# A nanobody against the heme response regulator HssR

A phenylalanine on one of the target's helices formed a meeting point for the starting nanobody's CDR1 and CDR3 loops. The target was the heme response regulator HssR from Bacillota, possibly a single domain of it. All structures and effects on binding described here were computed, not measured.

Target sequence: MILTYKEFSLLACLMENAGRAFTREQLLETVWGYDYEGGTRTVDVHVQTLRTKLGESGRFIETVRGVGYRFGE

Starting nanobody: QVQLQESGGGLVQAGGSLRLSCAASGSDVFRYFAGWYRQAPGKLRELVAAIFGNGAIGYADSVKGRFTISRDNAKNTVYLQMNSLKAEDTAVYYCNAMTLRSGRLDSYWGQGTQVTVSS

The predicted pose of the binder on its target:
Amino acid sequence: MILTYKEFSLLACLMENAGRAFTREQLLETVWGYDYEGGTRTVDVHVQTLRTKLGESGRFIETVRGVGYRFGE
Amino acid sequence: QVQLQESGGGLVQAGGSLRLSCAASGSDVFRYFAGWYRQAPGKLRELVAAIFGNGAIGYADSVKGRFTISRDNAKNTVYLQMNSLKAEDTAVYYCNAMTLRSGRLDSYWGQGTQVTVSS
């Protein structure tokens, strides 16, 4: 039950900026880099995995409809 | 009233080890999350290790394999064992915990403990 490097990097990005909504594009750029060739679906898959791995605490990773994701309530 | 008290920081030679402790006043303070952040002068605060209520653990790539986070529920304390320390690990280390109250995430921080790694 250990997070992968990318799972942790995504989580850390959100937690270090708790309350701030990030677009999927912003998260992809920050965690995977400007030249990553995968699509923004990579972000969605990692968020889903994080929510599962974090159990009860996964609820704090919030979907912001029309925007992306944030860490908060 | 929740309080977090860090201890265990200090001056250590590169390659050495330190163990940080974060003792909490109050029950269930670490129910959802406990983590260690660090902040070096002129840099943004970064999350380096986290442990969640279900036991899930994560580390920043820069510390993976060298740092170990653990929790002792009987002592209401979270630890960070830091081995193979490098000069780049020099920072103030902060303990952080989160609780949920009335649908709102409340965050608690310690005052920080200085870790200095000399060459």

Numbering runs sequentially along each chain, not by an antibody scheme. That phenylalanine, the target's Phe60, lay against the binder's Tyr32, Leu100 and Leu105, while CDR2 covered the target's N-terminus and its Leu11, Lys53, Leu54 and Ser57. Each candidate was made from, and compared with, the parent sequence, meaning the best design up to that point.

## CDR2 and the target's N-terminus

With glutamine in place of Ala56 in CDR2, the modelled interaction got much weaker. Alanine had only grazed the target's Met1, Lys53 and Leu54, whereas glutamine pressed against all of them and Leu3. The added contact does not explain the loss, though a long polar side chain may have been costly to bury there.

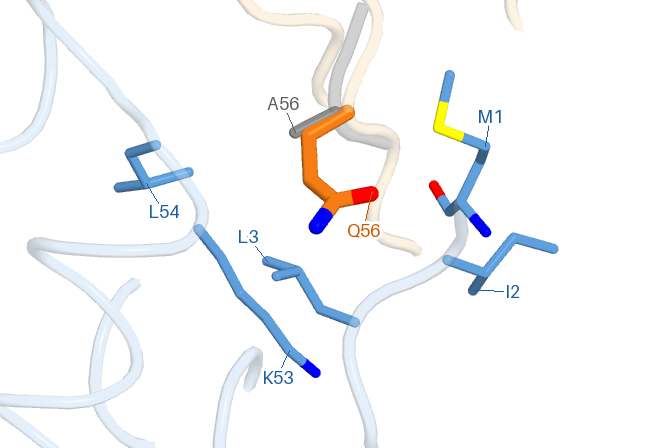
Glutamine in place of Ala56 near the target's Met1, Leu3, Lys53 and Leu54, with the old side chain gray, the new one orange and target residues blue. Only one of the repeated predictions is pictured each time, with dashes for its possible hydrogen bonds; a bond that most other predictions lack is treated as absent in the text.

Histidine in place of Arg31 in CDR1, with tyrosine in place of Gly55 and leucine in place of Ile57 in CDR2, was predicted to be severely damaging. The nanobody adopted a different pose. Position 31 lost its salt bridge to the target's Glu56, and Tyr55 lay against the target's Met15 and Phe71, whereas glycine had been near Met1. Position 57 gave up backbone hydrogen bonds with the target's Met1 and Leu3 for contacts with its Leu54 and Ser57. No single mutation could be blamed.

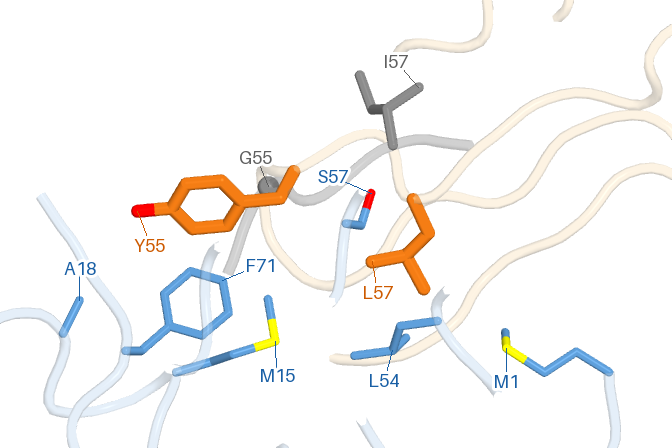
Leucine in place of Ile57 and tyrosine in place of Gly55, with the old binder laid onto the new pose, among the target's Met1, Met15, Leu54, Ser57 and Phe71.

A candidate with leucine in place of Phe52 in CDR2 and histidine in place of Gly103 in CDR3 was expected to reduce affinity sharply. It could not be placed reliably on the target. Phe52 had covered the target's Leu11, Leu54 and Ser57, while Gly103 had no lasting partner, so the ring was the more obvious loss, although either mutation could have contributed.

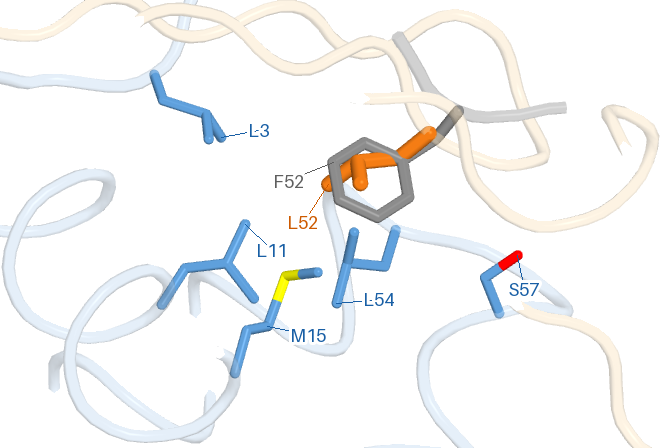
Leucine in place of Phe52 beside the target's Leu11, Leu54 and Ser57.

Threonine in place of Ala56 was predicted to be advantageous. Where alanine had made only glancing contact, threonine rested against the target's Leu3 and Lys53 and hydrogen-bonded to the Lys53 backbone. Unlike glutamine, it probably suited the spot by being short and finding a partner for its polar group. This candidate became the parent sequence.

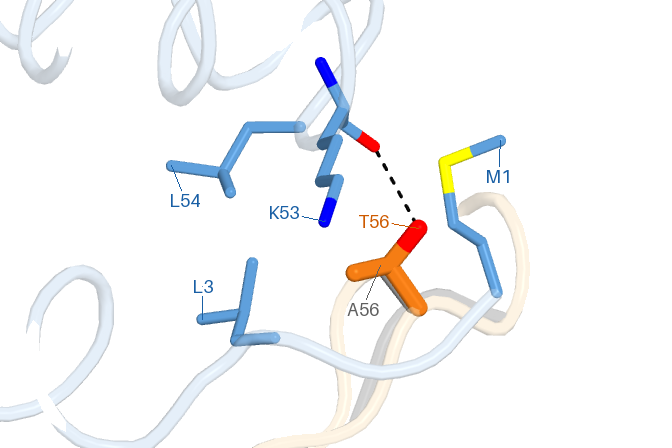
Threonine in place of Ala56 with the target's Met1, Leu3, Lys53 and Leu54.

## The helical face from Lys53 to Phe60

The modelled interaction got weaker with serine in place of Tyr32 in CDR1, leucine in place of Ile57 and isoleucine in place of Ser107 in CDR3. Serine kept tyrosine's contact with the target's Phe60 and backbone hydrogen bond to Ser57, but no longer reached Glu56. The binder's Arg31 also lost its salt bridge to Glu56, and its Leu105 left the target's Phe71. Position 57 kept its backbone bonds and position 107 stayed clear of the target, making position 32 the likeliest cause.

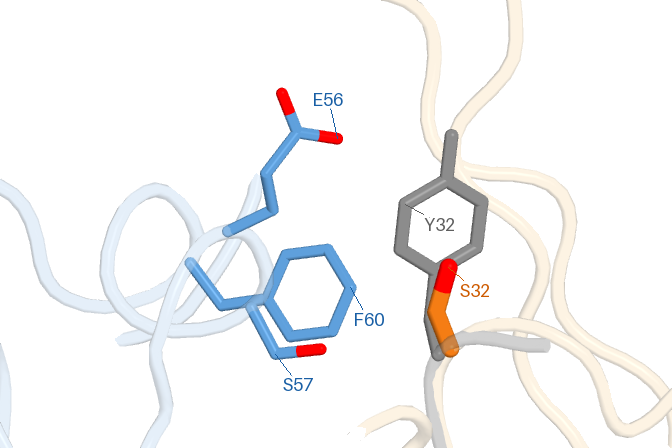
Serine in place of Tyr32 near the target's Glu56, Ser57 and Phe60.

On its own, threonine in place of Tyr32 was expected to reduce affinity. Like serine, it held the target's Ser57 and Phe60 but let go of Glu56, and the binder's Arg31 salt bridge vanished again. A new contact between the binder's Leu100 and the target's Arg59 did not compensate. Reaching Glu56 from position 32 may have helped keep the neighbouring arginine engaged.

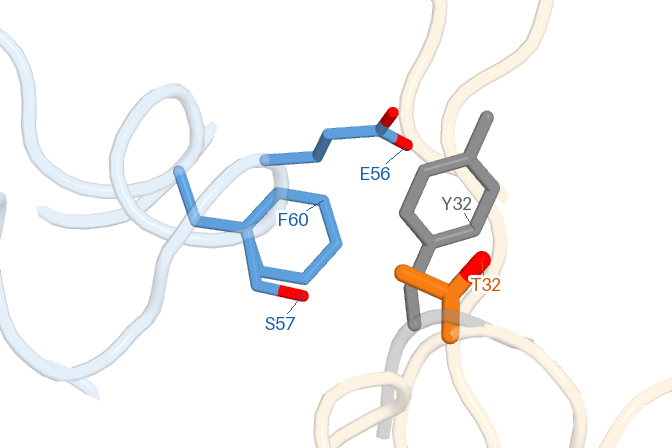
Threonine in place of Tyr32 near the target's Glu56, Ser57 and Phe60.

Isoleucine in place of Phe52 was predicted to be damaging. It retained the target's Leu54 but not Leu11 or Ser57, and the binder's Thr56 no longer rested on Lys53, although Tyr32 gained a hydrogen bond to the target's Glu56. Hydrophobicity alone was apparently insufficient without the ring's breadth.

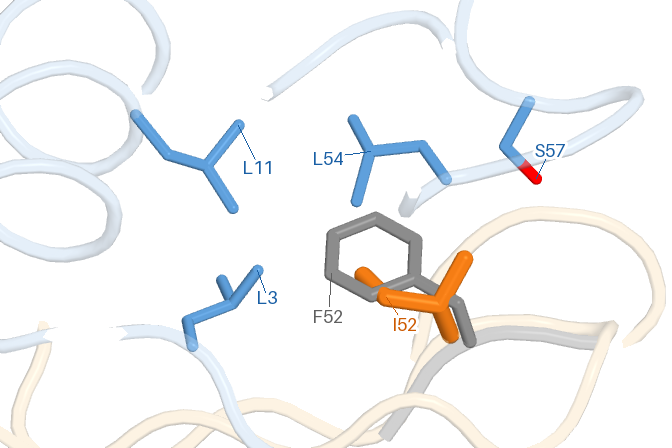
Isoleucine in place of Phe52 among the target's Leu3, Leu11, Leu54 and Ser57.

Glycine in place of Asn54 in CDR2 made the modelled interaction weaker. Asparagine had hydrogen-bonded to the backbone of the target's Lys53, and glycine made no lasting contact. The missing bond was the simplest explanation, though a more flexible loop could also have mattered.

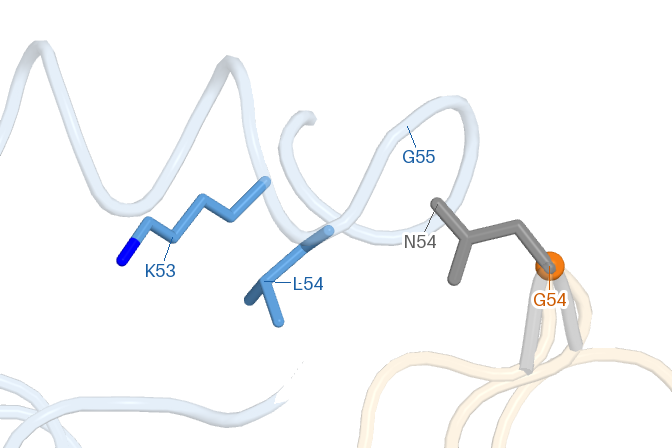
Glycine in place of the binder's Asn54 beside the target's Lys53, Leu54 and Gly55.

Asparagine in place of Tyr32, together with lysine in place of Leu105 in CDR3, was expected to enhance affinity. Asparagine replaced tyrosine's packing against the target's Glu56 with a hydrogen bond and kept Ser57 and Phe60. Lysine stayed on Phe60, exchanged the target's Phe71 for Glu73 and formed a salt bridge with Glu62, plausibly suiting a spot where an aromatic ring adjoined acidic residues. The binder's Met98 also gained the target's Phe60, and Leu100 its Arg59. Neither mutation was tested alone, and both entered the parent sequence.

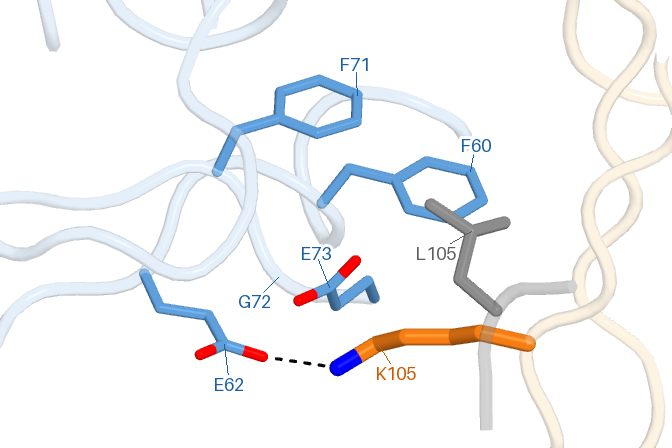
Lysine in place of Leu105 with the target's Phe60, Glu62, Phe71 and Glu73.

## The hydrophobic surface around Phe8, Leu11 and Met15

With lysine in place of Phe52, the modelled interaction got far weaker. No dependable binding arrangement emerged. Putting a charge where the ring had covered the target's Leu11 and Leu54 was probably unfavourable.

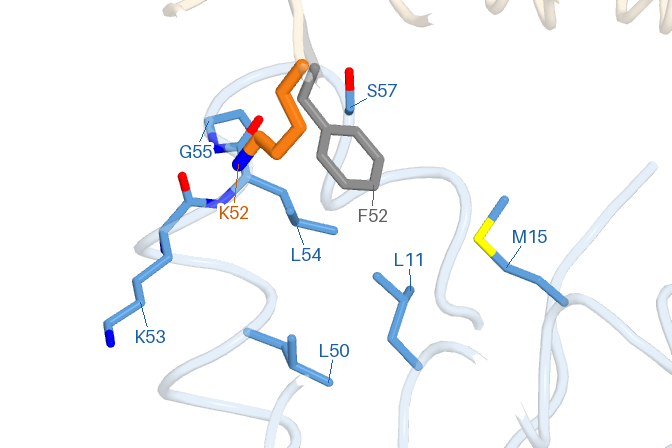
Lysine in place of Phe52, with the variant laid onto the earlier design's pose, near the target's Leu11, Leu54 and Ser57.

Valine in place of Phe33 in CDR1, leucine in place of Phe52 and leucine in place of Gly55 were together predicted to be damaging. Valine kept the target's Met15 and added Phe60, while Leu55, like glycine, only brushed Met1. Leu52 held just the target's Leu54, echoing isoleucine. Smaller shifts went both ways: the binder's Leu47 gained the target's Met15, for example, as Met98 lost it. The missing ring at position 52 was a plausible cause, but was not isolated here.

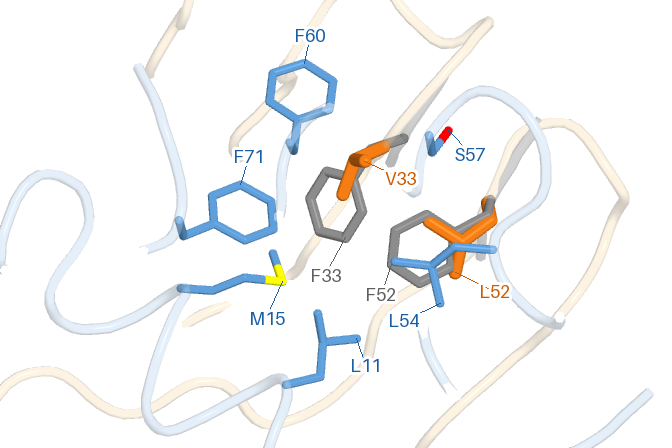
Leucine in place of Phe52 and valine in place of Phe33 among the target's Leu11, Met15, Leu54, Ser57 and Phe60.

A steep fall in affinity was expected from tryptophan in place of Gly58 and isoleucine in place of Tyr59, both in CDR2. Both original residues had lightly touched the target's Phe8, and the glycine also Leu3. The candidate had no trustworthy placement, so crowding by the large tryptophan remained only a guess.

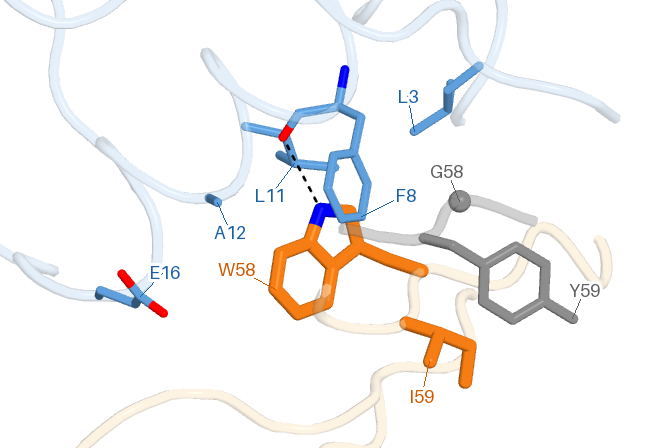
Tryptophan in place of Gly58 and isoleucine in place of Tyr59 near the target's Leu3, Phe8 and Leu11.

## The aromatic patch at Phe60 and Phe71, and its surroundings

The modelled interaction got stronger with glycine in place of Ala34 in CDR1, leucine in place of Ile57 and arginine in place of Met98 in CDR3. Position 34 had no steady partner before or after. Leu57 kept the backbone bonds to the target's Met1 and Leu3 and added contact with Ile2. Arg98 gave up the target's Met15 but stayed against Phe60 and Phe71, rings that can favour arginine's flat, charged end. The binder's Thr56 stopped resting on the target's Lys53. The gain could not be assigned to one mutation, and all three joined the parent sequence.

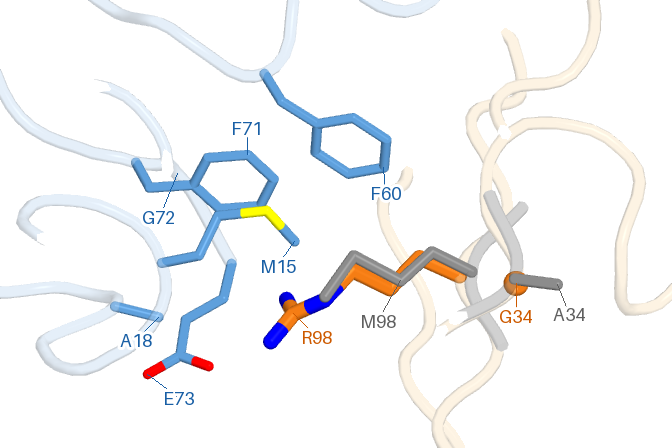
Arginine in place of Met98 and glycine in place of Ala34, with the target's Met15, Phe60 and Phe71.

Leucine in place of Asn32, threonine in place of Gly55 and valine in place of Tyr59 were predicted to be highly damaging as a set. Leucine still touched the target's Glu56, Ser57 and Phe60 but could not hydrogen-bond to the Glu56 side chain. Thr55 formed a backbone bond with the target's Met1, while the binder's Asn54 lost its bond to Lys53. Val59 only skimmed the target's Tyr5 and Phe8, where nearby framework residues gained contact. The lost polar interactions may have outweighed these additions, though the contacts hardly explained so large a drop.

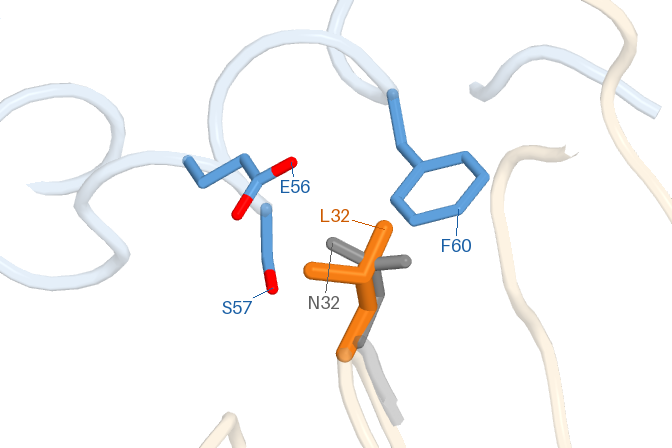
Leucine in place of Asn32 beside the target's Glu56, Ser57 and Phe60.

Serine in place of Arg98 and glycine in place of Leu100, both in CDR3, made the modelled interaction much weaker. Arg98 had lain on the target's Phe60 and Phe71, and Leu100 on its Arg59 and Phe60; their replacements merely grazed Phe60 and Arg59, respectively. The binder's Lys105 also lost the target's Phe60, Gly72 and the Glu62 salt bridge, while Arg104 picked up Glu73. Removing so much bulk probably loosened the loop's hold on the patch.

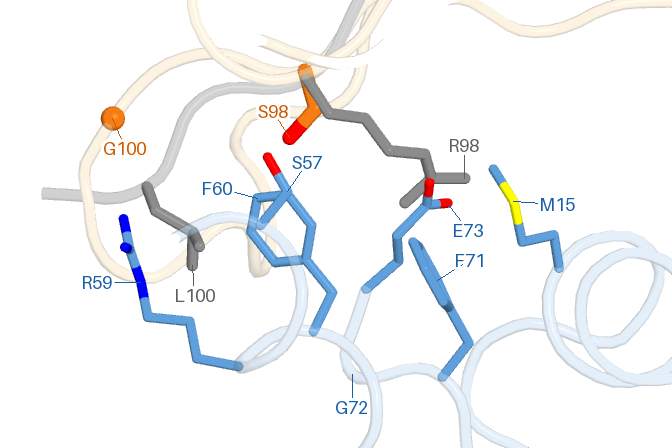
Serine in place of Arg98 and glycine in place of Leu100 near the target's Arg59, Phe60 and Phe71.

Tested alone, leucine in place of Phe52 was expected to reduce affinity. It kept the target's Leu54 and lost Leu11 and Ser57. New contacts from the binder's Thr56 to the target's Met1, and from Arg98 to Met15, did not make up the difference. This again suggested that the ring spanned a surface that aliphatic side chains could not.

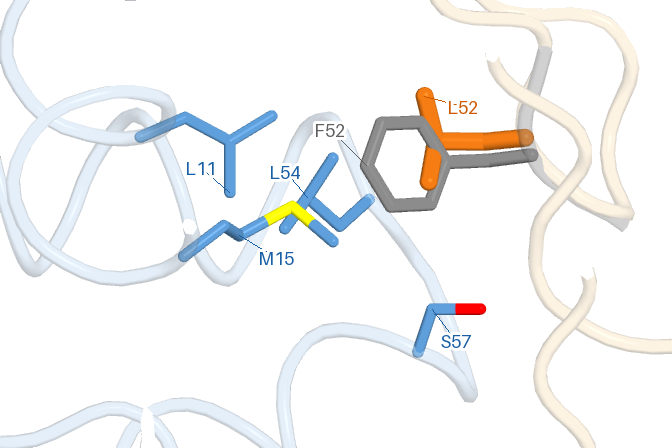
Leucine in place of Phe52 with the target's Leu11, Met15, Leu54 and Ser57.

Glutamate in place of Leu57 and arginine in place of Tyr59 were predicted to be tolerated, with essentially no change. Glu57 lost the target's Ile2 but preserved the backbone bonds to Met1 and Leu3, and the new arginine, like tyrosine, only brushed Phe8. The binder's Thr56 gained the target's Met1 and Lys53, and Arg98 its Met15. Position 57 seemed to act mainly through its backbone. The parent sequence was retained.

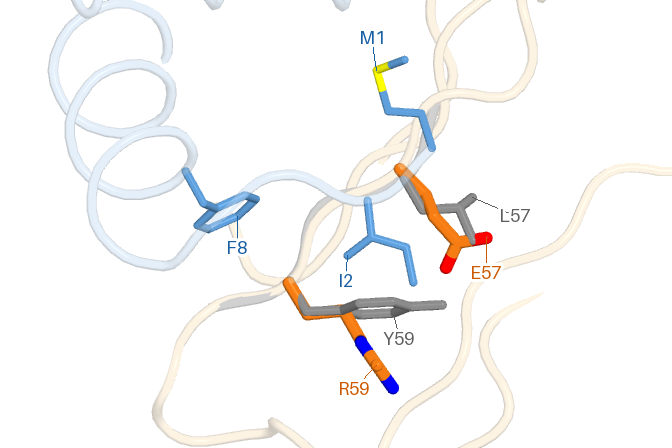
Glutamate in place of Leu57 and arginine in place of Tyr59 near the target's Met1, Ile2 and Phe8.

With glutamate in place of Arg98 and alanine in place of Leu100, the modelled interaction got weaker. Glutamate still lay on the target's Phe60 and Phe71, and alanine kept Phe60 but lost Arg59. The binder's Lys105 shifted toward the target's Phe71 and Gly72, abandoning the Glu62 salt bridge, and Arg31 lost its bridge to Glu56. A negative charge near the target's glutamates, the smaller side chain at position 100, or both may have been responsible.

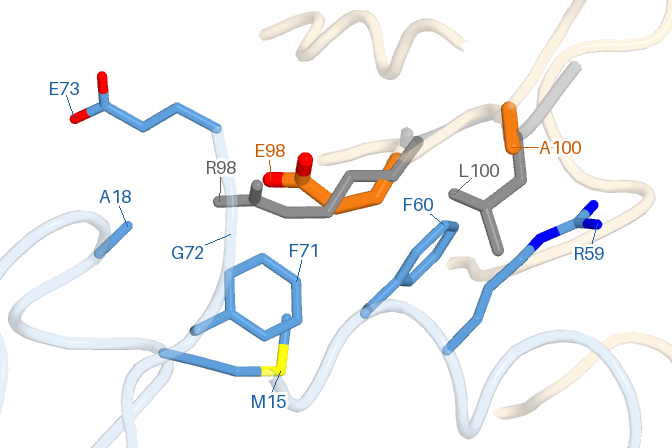
Glutamate in place of Arg98 and alanine in place of Leu100 near the target's Arg59, Phe60, Phe71 and Glu73.

## The resulting interface

The best design carried Asn32, Gly34, Thr56, Leu57, Arg98 and Lys105. Its modelled interaction was far stronger than that of the starting nanobody, and its interface was predicted with confidence.

Final nanobody: QVQLQESGGGLVQAGGSLRLSCAASGSDVFRNFGGWYRQAPGKLRELVAAIFGNGTLGYADSVKGRFTISRDNAKNTVYLQMNSLKAEDTAVYYCNARTLRSGRKDSYWGQGTQVTVSS

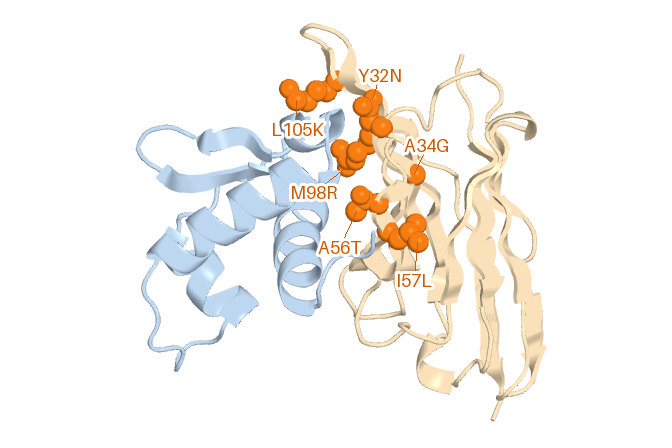
The whole final complex, with the target pale blue, the binder pale orange and side chains that differ from the start as orange spheres.

In CDR2, the predictions favoured phenylalanine at position 52 over the target's Leu11, Leu54 and Ser57, with Asn54 and a short, polar Thr56 bonded to the target's Lys53 backbone. Position 57 paired its backbone with the target's N-terminus and accepted varied side chains.

Around the target's Phe60 and Phe71, they favoured substantial side chains, here Arg98, Leu100 and Lys105, with the lysine also reaching the target's Glu62. The target's Glu56 was best served by the binder's Arg31 and a residue at position 32 able to reach it, here asparagine. Support for these CDR1 and CDR3 choices came mostly from combined mutations.

The predictions disfavoured aliphatic or charged replacements for Phe52, glycine at position 54, glutamine at 56 and serine or threonine at 32. Less certainly, they argued against bulk at positions 55 and 58, and against pairing a small or acidic residue at 98 with a small one at 100.